Student: What are we starting with, and how does it sit? These are the two chains.

The target, a DUF2934 domain-containing protein from Bradyrhizobium: MDYLPELHRLEHQLDLAHRAMQRITDRETVQRLQAFAHEIGDRLRRLQAAAREEEIRRRAYDLWQTAGRPEGRDLDFWLSAEREFRRVDSYKPTRSSVDVE

The starting design, a 92-residue minibinder: SEEKAERLAEKVLDAIEDDDTTREELIRLFRRIIRELKRIIREDGGDEEIIEQLDKLEKEIENFSKEKIKVQLAYLVAILLLIAHRRRRRRQ

Tutor: Every structure and outcome here is computed; none is measured. The binder lays two helices against the target. On its helix 1, L13 rests on target L16, R19 and A20, while D14 and E17 form salt bridges with that arginine. On its helix 4, L82 lies against target R32, L33 and F36, and H85 and R89 reach target E39. Each variant is built on and compared with the best design so far, the template.

Student: What happens with E6->D, E10->L and L81->N?

Tutor: Predicted binding is sharply reduced. In the template, all three residues touch target L16, and E6 and E10 hydrogen-bond to target Q13 and H12, respectively. The variant has no reliable pose. Disturbing the surroundings of that leucine may be costly, but no single swap can be blamed.

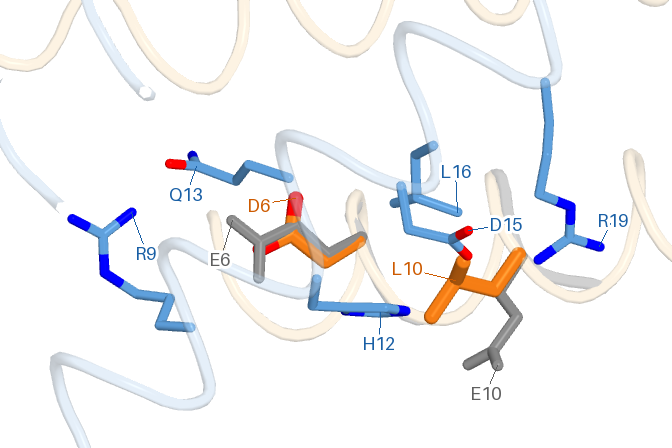
E6->D and E10->L overlaid on the template's pose near target H12, Q13 and L16, with old side chains gray, new ones orange and target residues blue. Each close-up shows one of several predicted models, with close polar atoms joined by dashes; the text goes by what most predictions agree on, which may be fewer bonds.

Student: And A78->G with R89->K?

Tutor: The modelled interface improves, and this becomes the template. A78 rested on target L33, whereas glycine only grazes target A20, I24 and L33. K89 preserves the salt bridge to target E39, and binder A74 gains contact with target R23. Removing a methyl group may let the helix settle closer, though neither swap is tested alone.

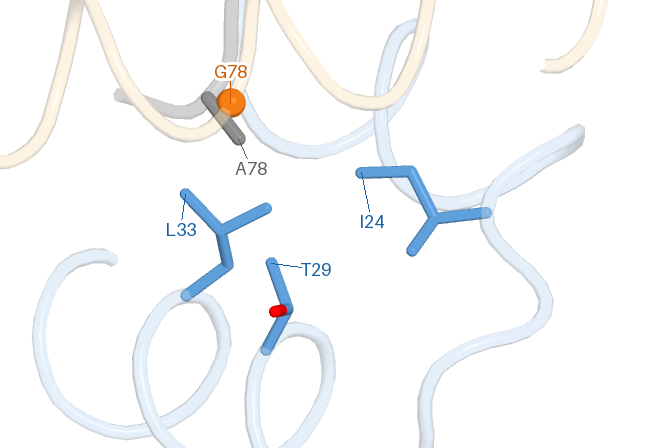
A78->G beside target I24, T29 and L33.

Student: What about I16->W and E17->W?

Tutor: The calculation strongly disfavors them. I16 lay against target R23 and E17 paired with target R19; now the binder cannot be placed with confidence. The charge pair is necessarily lost, and two bulky rings may be hard to accommodate.

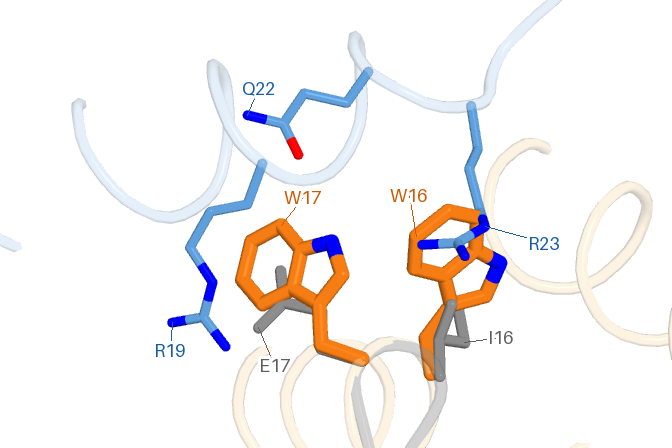
I16->W and E17->W overlaid on the template's pose near target R19, Q22 and R23.

Student: How do F30->L, K59->R and V71->T fare?

Tutor: Predicted binding is improved, so all three are carried forward. Positions 30 and 59, on binder helices 2 and 3, have no stable target contact before or after. V71 brushed target R23 and T25, and threonine brushes only R23. Binder E67 gains a salt bridge to that arginine, which may explain the benefit, but the swap responsible is unclear.

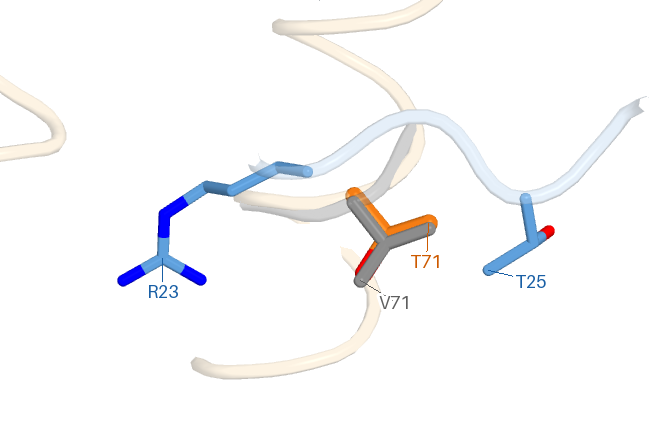
V71->T beside target R23 and T25.

Student: What does K68->R do?

Tutor: Predicted binding is essentially unchanged, and the template stays. Both side chains are positive, and neither steadily engages the target.

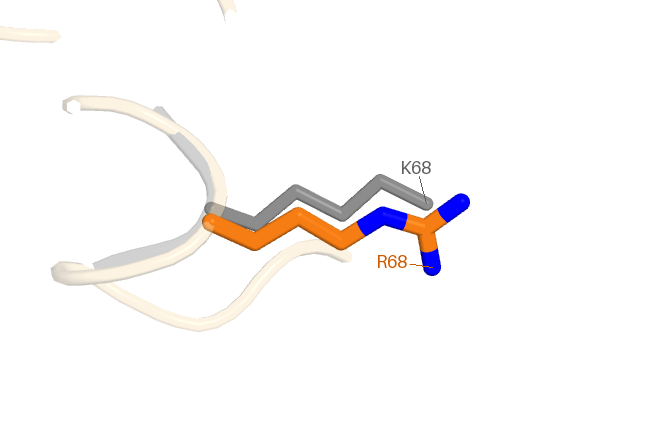
K68->R, with no target residue near enough to draw.

Student: And E67->W, H85->Y and K89->Y?

Tutor: The modelled interface deteriorates. Y85 keeps histidine's contacts with target F36 and E39 and adds I40, while Y89 leans on target I40 and R43. However, the salt bridges from E67 to target R23 and from K89 to target E39 disappear, and binder K70 leaves R23. The added aromatic contact apparently cannot repay those losses.

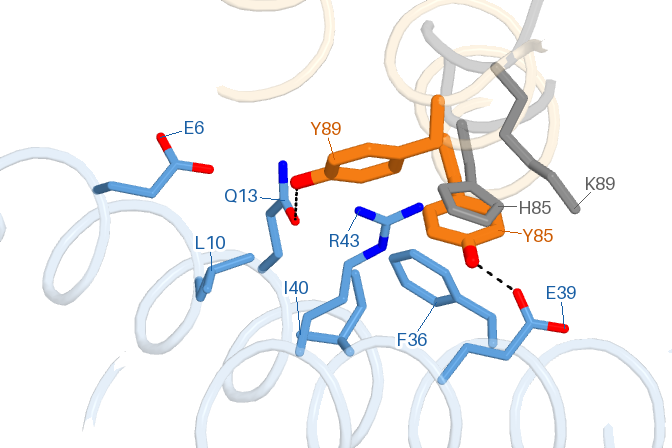
H85->Y and K89->Y near target F36, E39, I40 and R43.

Student: What comes of E6->L with A74->V?

Tutor: That pair is expected to reduce affinity greatly. Binder E6 hydrogen-bonded to target Q13 and touched L16, while A74 sat against target R23. No dependable pose emerges. Leucine cannot make that hydrogen bond, and branched valine may crowd the arginine.

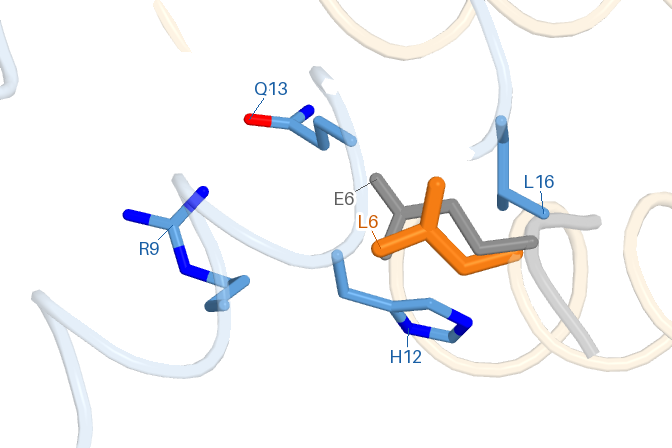
E6->L near target R9, H12, Q13 and L16.

Student: And L13->K alone?

Tutor: It is heavily disfavored by the calculation, with no trustworthy pose. Leucine nestled among target L16, R19 and A20. Lysine would bring a positive charge into a largely nonpolar spot beside an arginine, a likely mismatch.

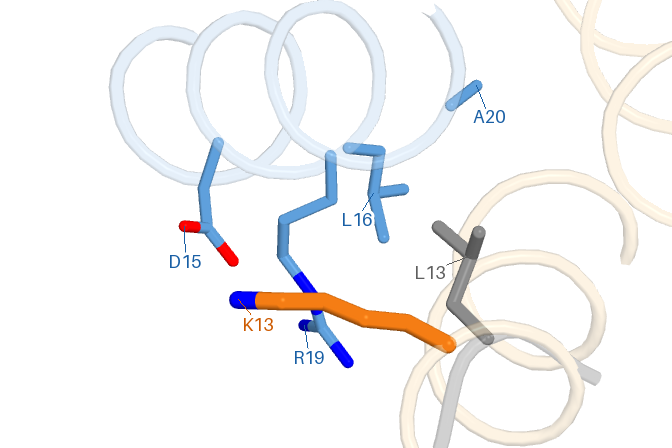
L13->K overlaid on the template's pose near target L16, R19 and A20.

Student: What about L13->F with D14->S?

Tutor: Predicted binding is reduced. Phenylalanine still meets target R19 and A20 but loses L16, and serine only skims R19, where aspartate made a salt bridge. Binder E2, E6 and A9 pick up contacts, but E10 leaves target L16 and E67 loses its bridge to target R23. Either the larger ring or the missing charge could be responsible.

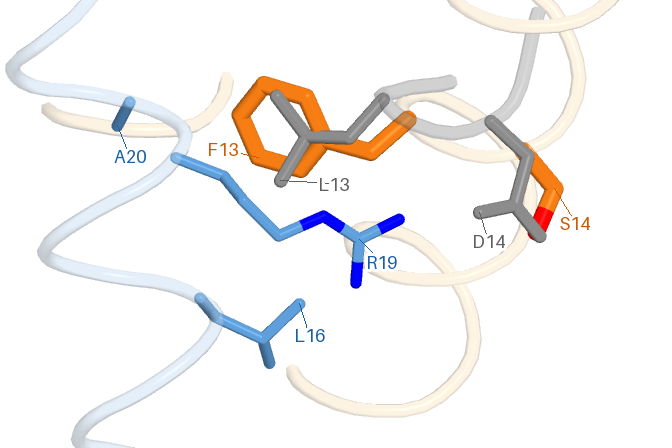
L13->F and D14->S beside target L16, R19 and A20.

Student: How does I16->W do alongside R88->Y?

Tutor: The modelled interface deteriorates severely, leaving the binder's placement uncertain. I16 touched target R23, and R88 lay against target R9 despite their like charges. Both variants containing W16 fare very poorly, which casts suspicion on it without isolating it.

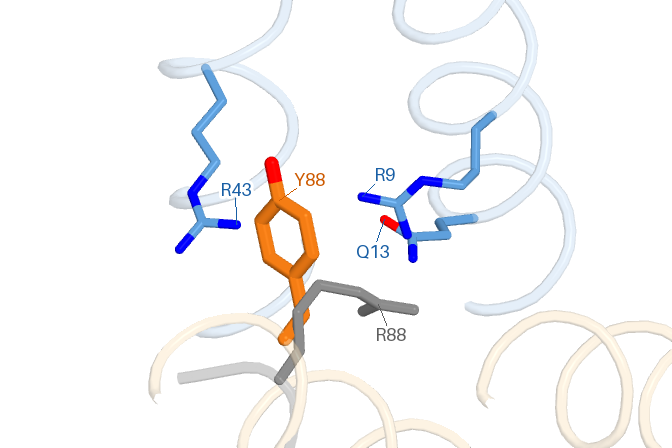
R88->Y near target R9, Q13 and R43.

Student: And K70->D with Q92->Y?

Tutor: The calculation disfavors this variant. K70 rested against target R23, positive beside positive, so an acid might seem a natural fit. Yet D70 makes no stable contact, and binder E67 loses its bridge to R23. Position 92 just grazes target R43 either way. Lysine's long chain may offer packing that short aspartate cannot.

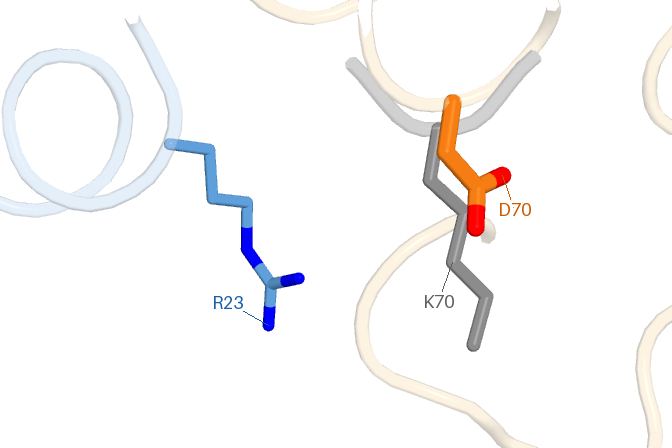
K70->D beside target R23.

Student: What follows from L30->A and H85->Q?

Tutor: They are expected to reduce affinity. Glutamine, like histidine, touches target F36 and hydrogen-bonds to E39, and binder position 30 still has no steady target contact. The contacts don't explain this loss.

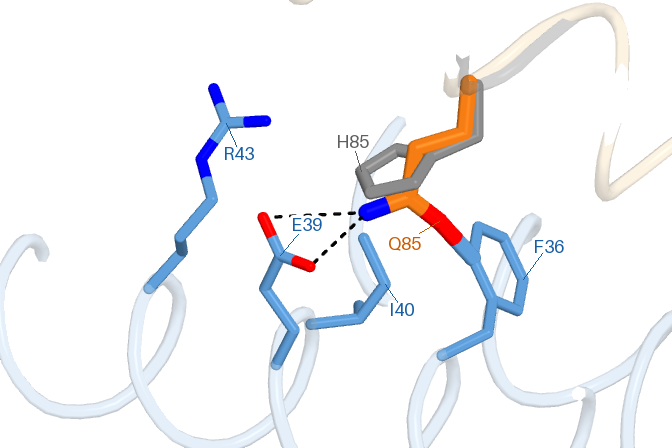
H85->Q near target F36, E39, I40 and R43.

Student: What does I79->Q do?

Tutor: It is expected to enhance affinity, and it joins the template. Isoleucine only brushed target T29, whereas glutamine hydrogen-bonds to it, and binder Y75 gains contact with target D26. This swap stands alone, so it earns the credit, probably because an amide gives the threonine a polar partner.

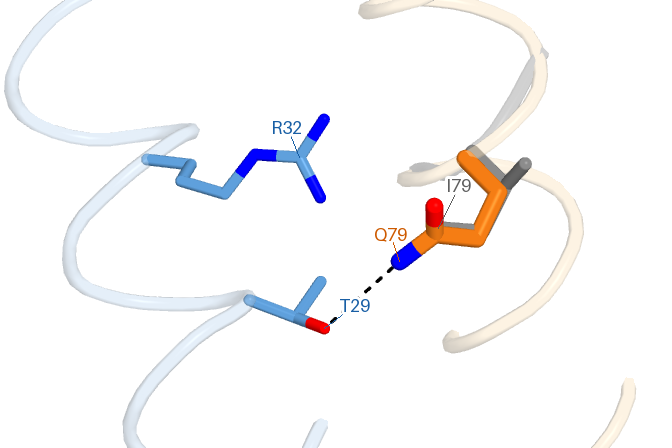
I79->Q beside target T29 and R32.

Student: And L82->H?

Tutor: Predicted binding falls steeply. Leucine lay across target R32, L33 and F36; histidine holds none of them steadily, and binder K70 stops packing against target R23. A flat, more polar ring seems a poor match for this mostly hydrophobic patch.

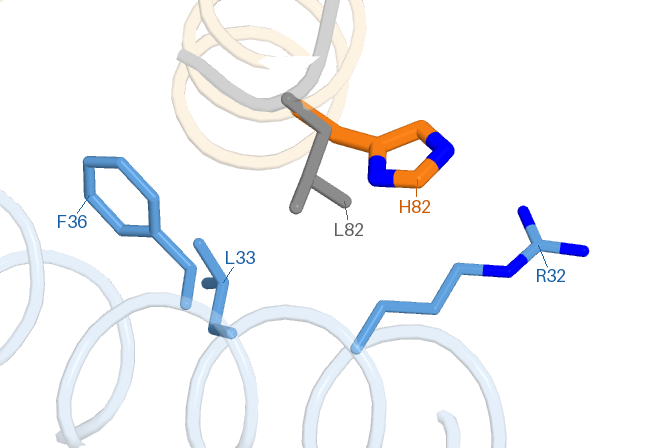
L82->H beside target R32, L33 and F36.

Student: How about E6->Q, A74->E and V77->K?

Tutor: The combination is strongly disfavored by the calculation and yields no credible pose. Binder E6 met target Q13 and L16, A74 met target R23, and V77 lightly touched target A20. Longer, charged side chains may not fit at 74 and 77, although the change at 6 could also matter.

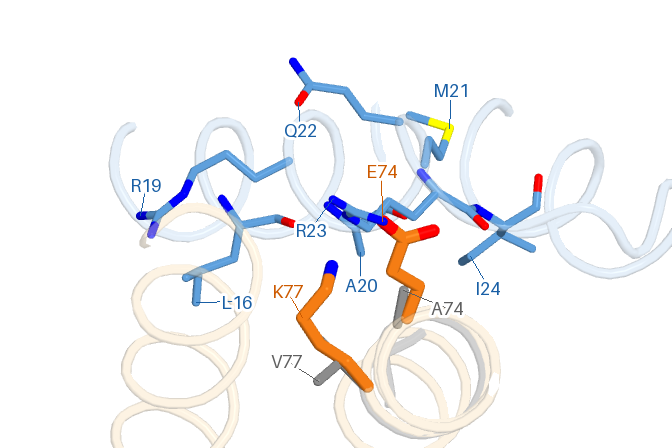
A74->E and V77->K overlaid on the template's pose near target A20, R23 and I24.

Student: What happens with L81->M, L82->Q and K89->Y?

Tutor: The modelled interface deteriorates. M81 keeps target L16 and adds A17 and F36, but Q82 retains only target F36, losing R32 and L33. Y89 trades the salt bridge with target E39 for a hydrogen bond to target E6 and contact with target L10 and R43. The losses at 82 and 89 plausibly outweigh the gains.

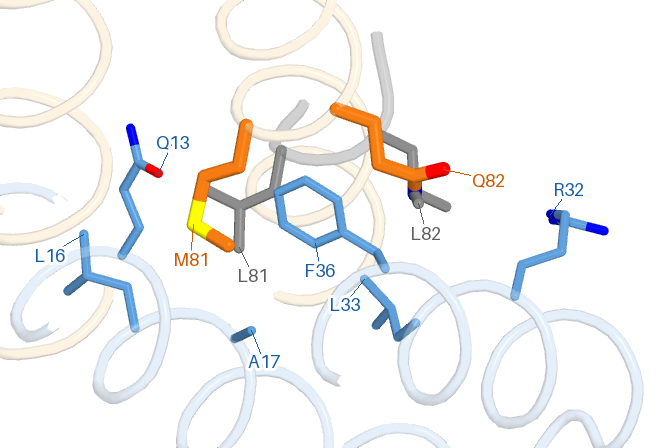
L81->M and L82->Q near target L16, A17, R32, L33 and F36.

Student: And L13->D?

Tutor: Predicted binding is greatly reduced, and no reliable pose remains. Aspartate might in principle pair with target R19, but it cannot replace leucine's nonpolar contact with target L16 and A20. Since both charges fare badly here, hydrophobic packing appears to be what counts.

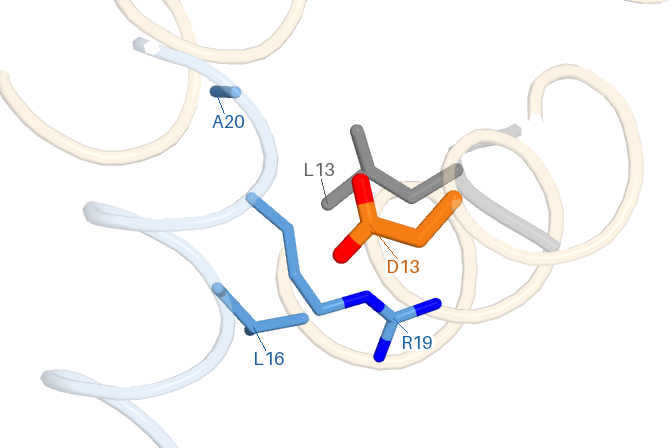
L13->D overlaid on the template's pose near target L16, R19 and A20.

Student: What about E17->R with G78->R?

Tutor: A large drop in affinity is expected, and the binder's position is unresolved. R17 would face target R19 with a like charge where there was a salt bridge. R78 would need room near target A20, I24 and L33, which even glycine grazes. Repulsion, crowding or both could be at work.

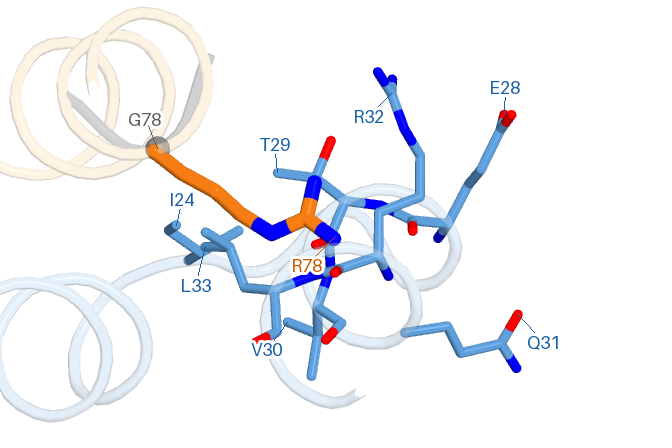
G78->R overlaid on the template's pose near target I24, T29 and L33.

Student: And K70->R, L82->K and Q92->N?

Tutor: The modelled interface deteriorates badly. R70 stays near target R23 without lysine's packing, K82 keeps target F36 but loses R32 and L33, and N92 gives up a faint contact with target R43. Binder Q79 also loses its hydrogen bond to target T29. Position 82 is the likeliest cause, since every replacement of its leucine accompanies a loss.

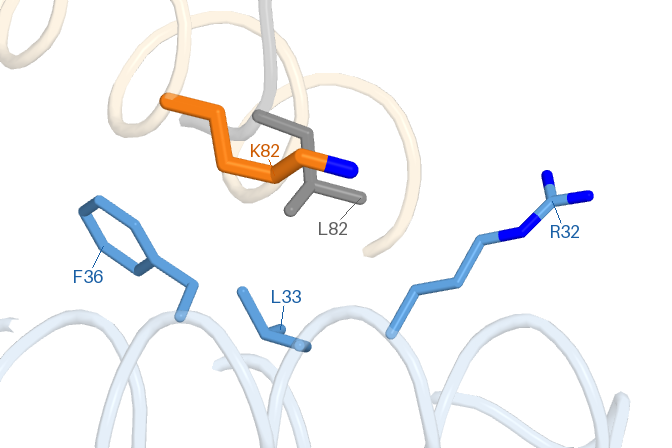
L82->K beside target R32, L33 and F36.

Student: Which design comes out best overall?

Tutor: The template carrying F30->L, K59->R, V71->T, A78->G, I79->Q and R89->K. The calculation favors it far above the start, and its interface is predicted with confidence.

Its sequence is: SEEKAERLAEKVLDAIEDDDTTREELIRLLRRIIRELKRIIREDGGDEEIIEQLDKLEREIENFSKEKIKTQLAYLVGQLLLIAHRRRKRRQ

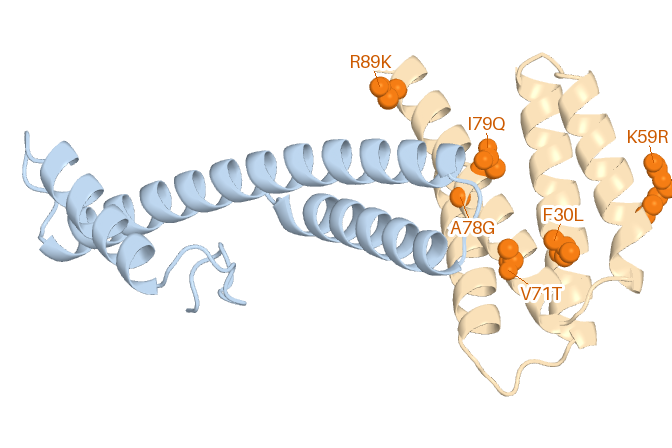
The final complex, with the target pale blue, the binder pale orange and side chains that differ from the start as orange spheres.

Student: So what does this target want from a binder?

Tutor: The predictions favor two leucine anchors: binder L13 against target L16, R19 and A20, and binder L82 against target R32, L33 and F36. They also favor a hydrogen-bonding glutamine at 79, facing target T29. Single swaps support all three.

The remaining evidence comes from combined swaps and is less certain. It favors binder acids at 14 and 17 for target R19 and at 67 for target R23, and a positive residue at 89 for target E39. It also favors keeping binder E6, E10 and L81 around target L16, I16 and K70 against target R23, H85 against target F36 and E39, and small residues at 74 and 78.

The predictions argue against charge at 13, polar replacements at 82 and, more tentatively, bulky residues at 16, 74 or 78, or trading salt bridges for aromatic contact.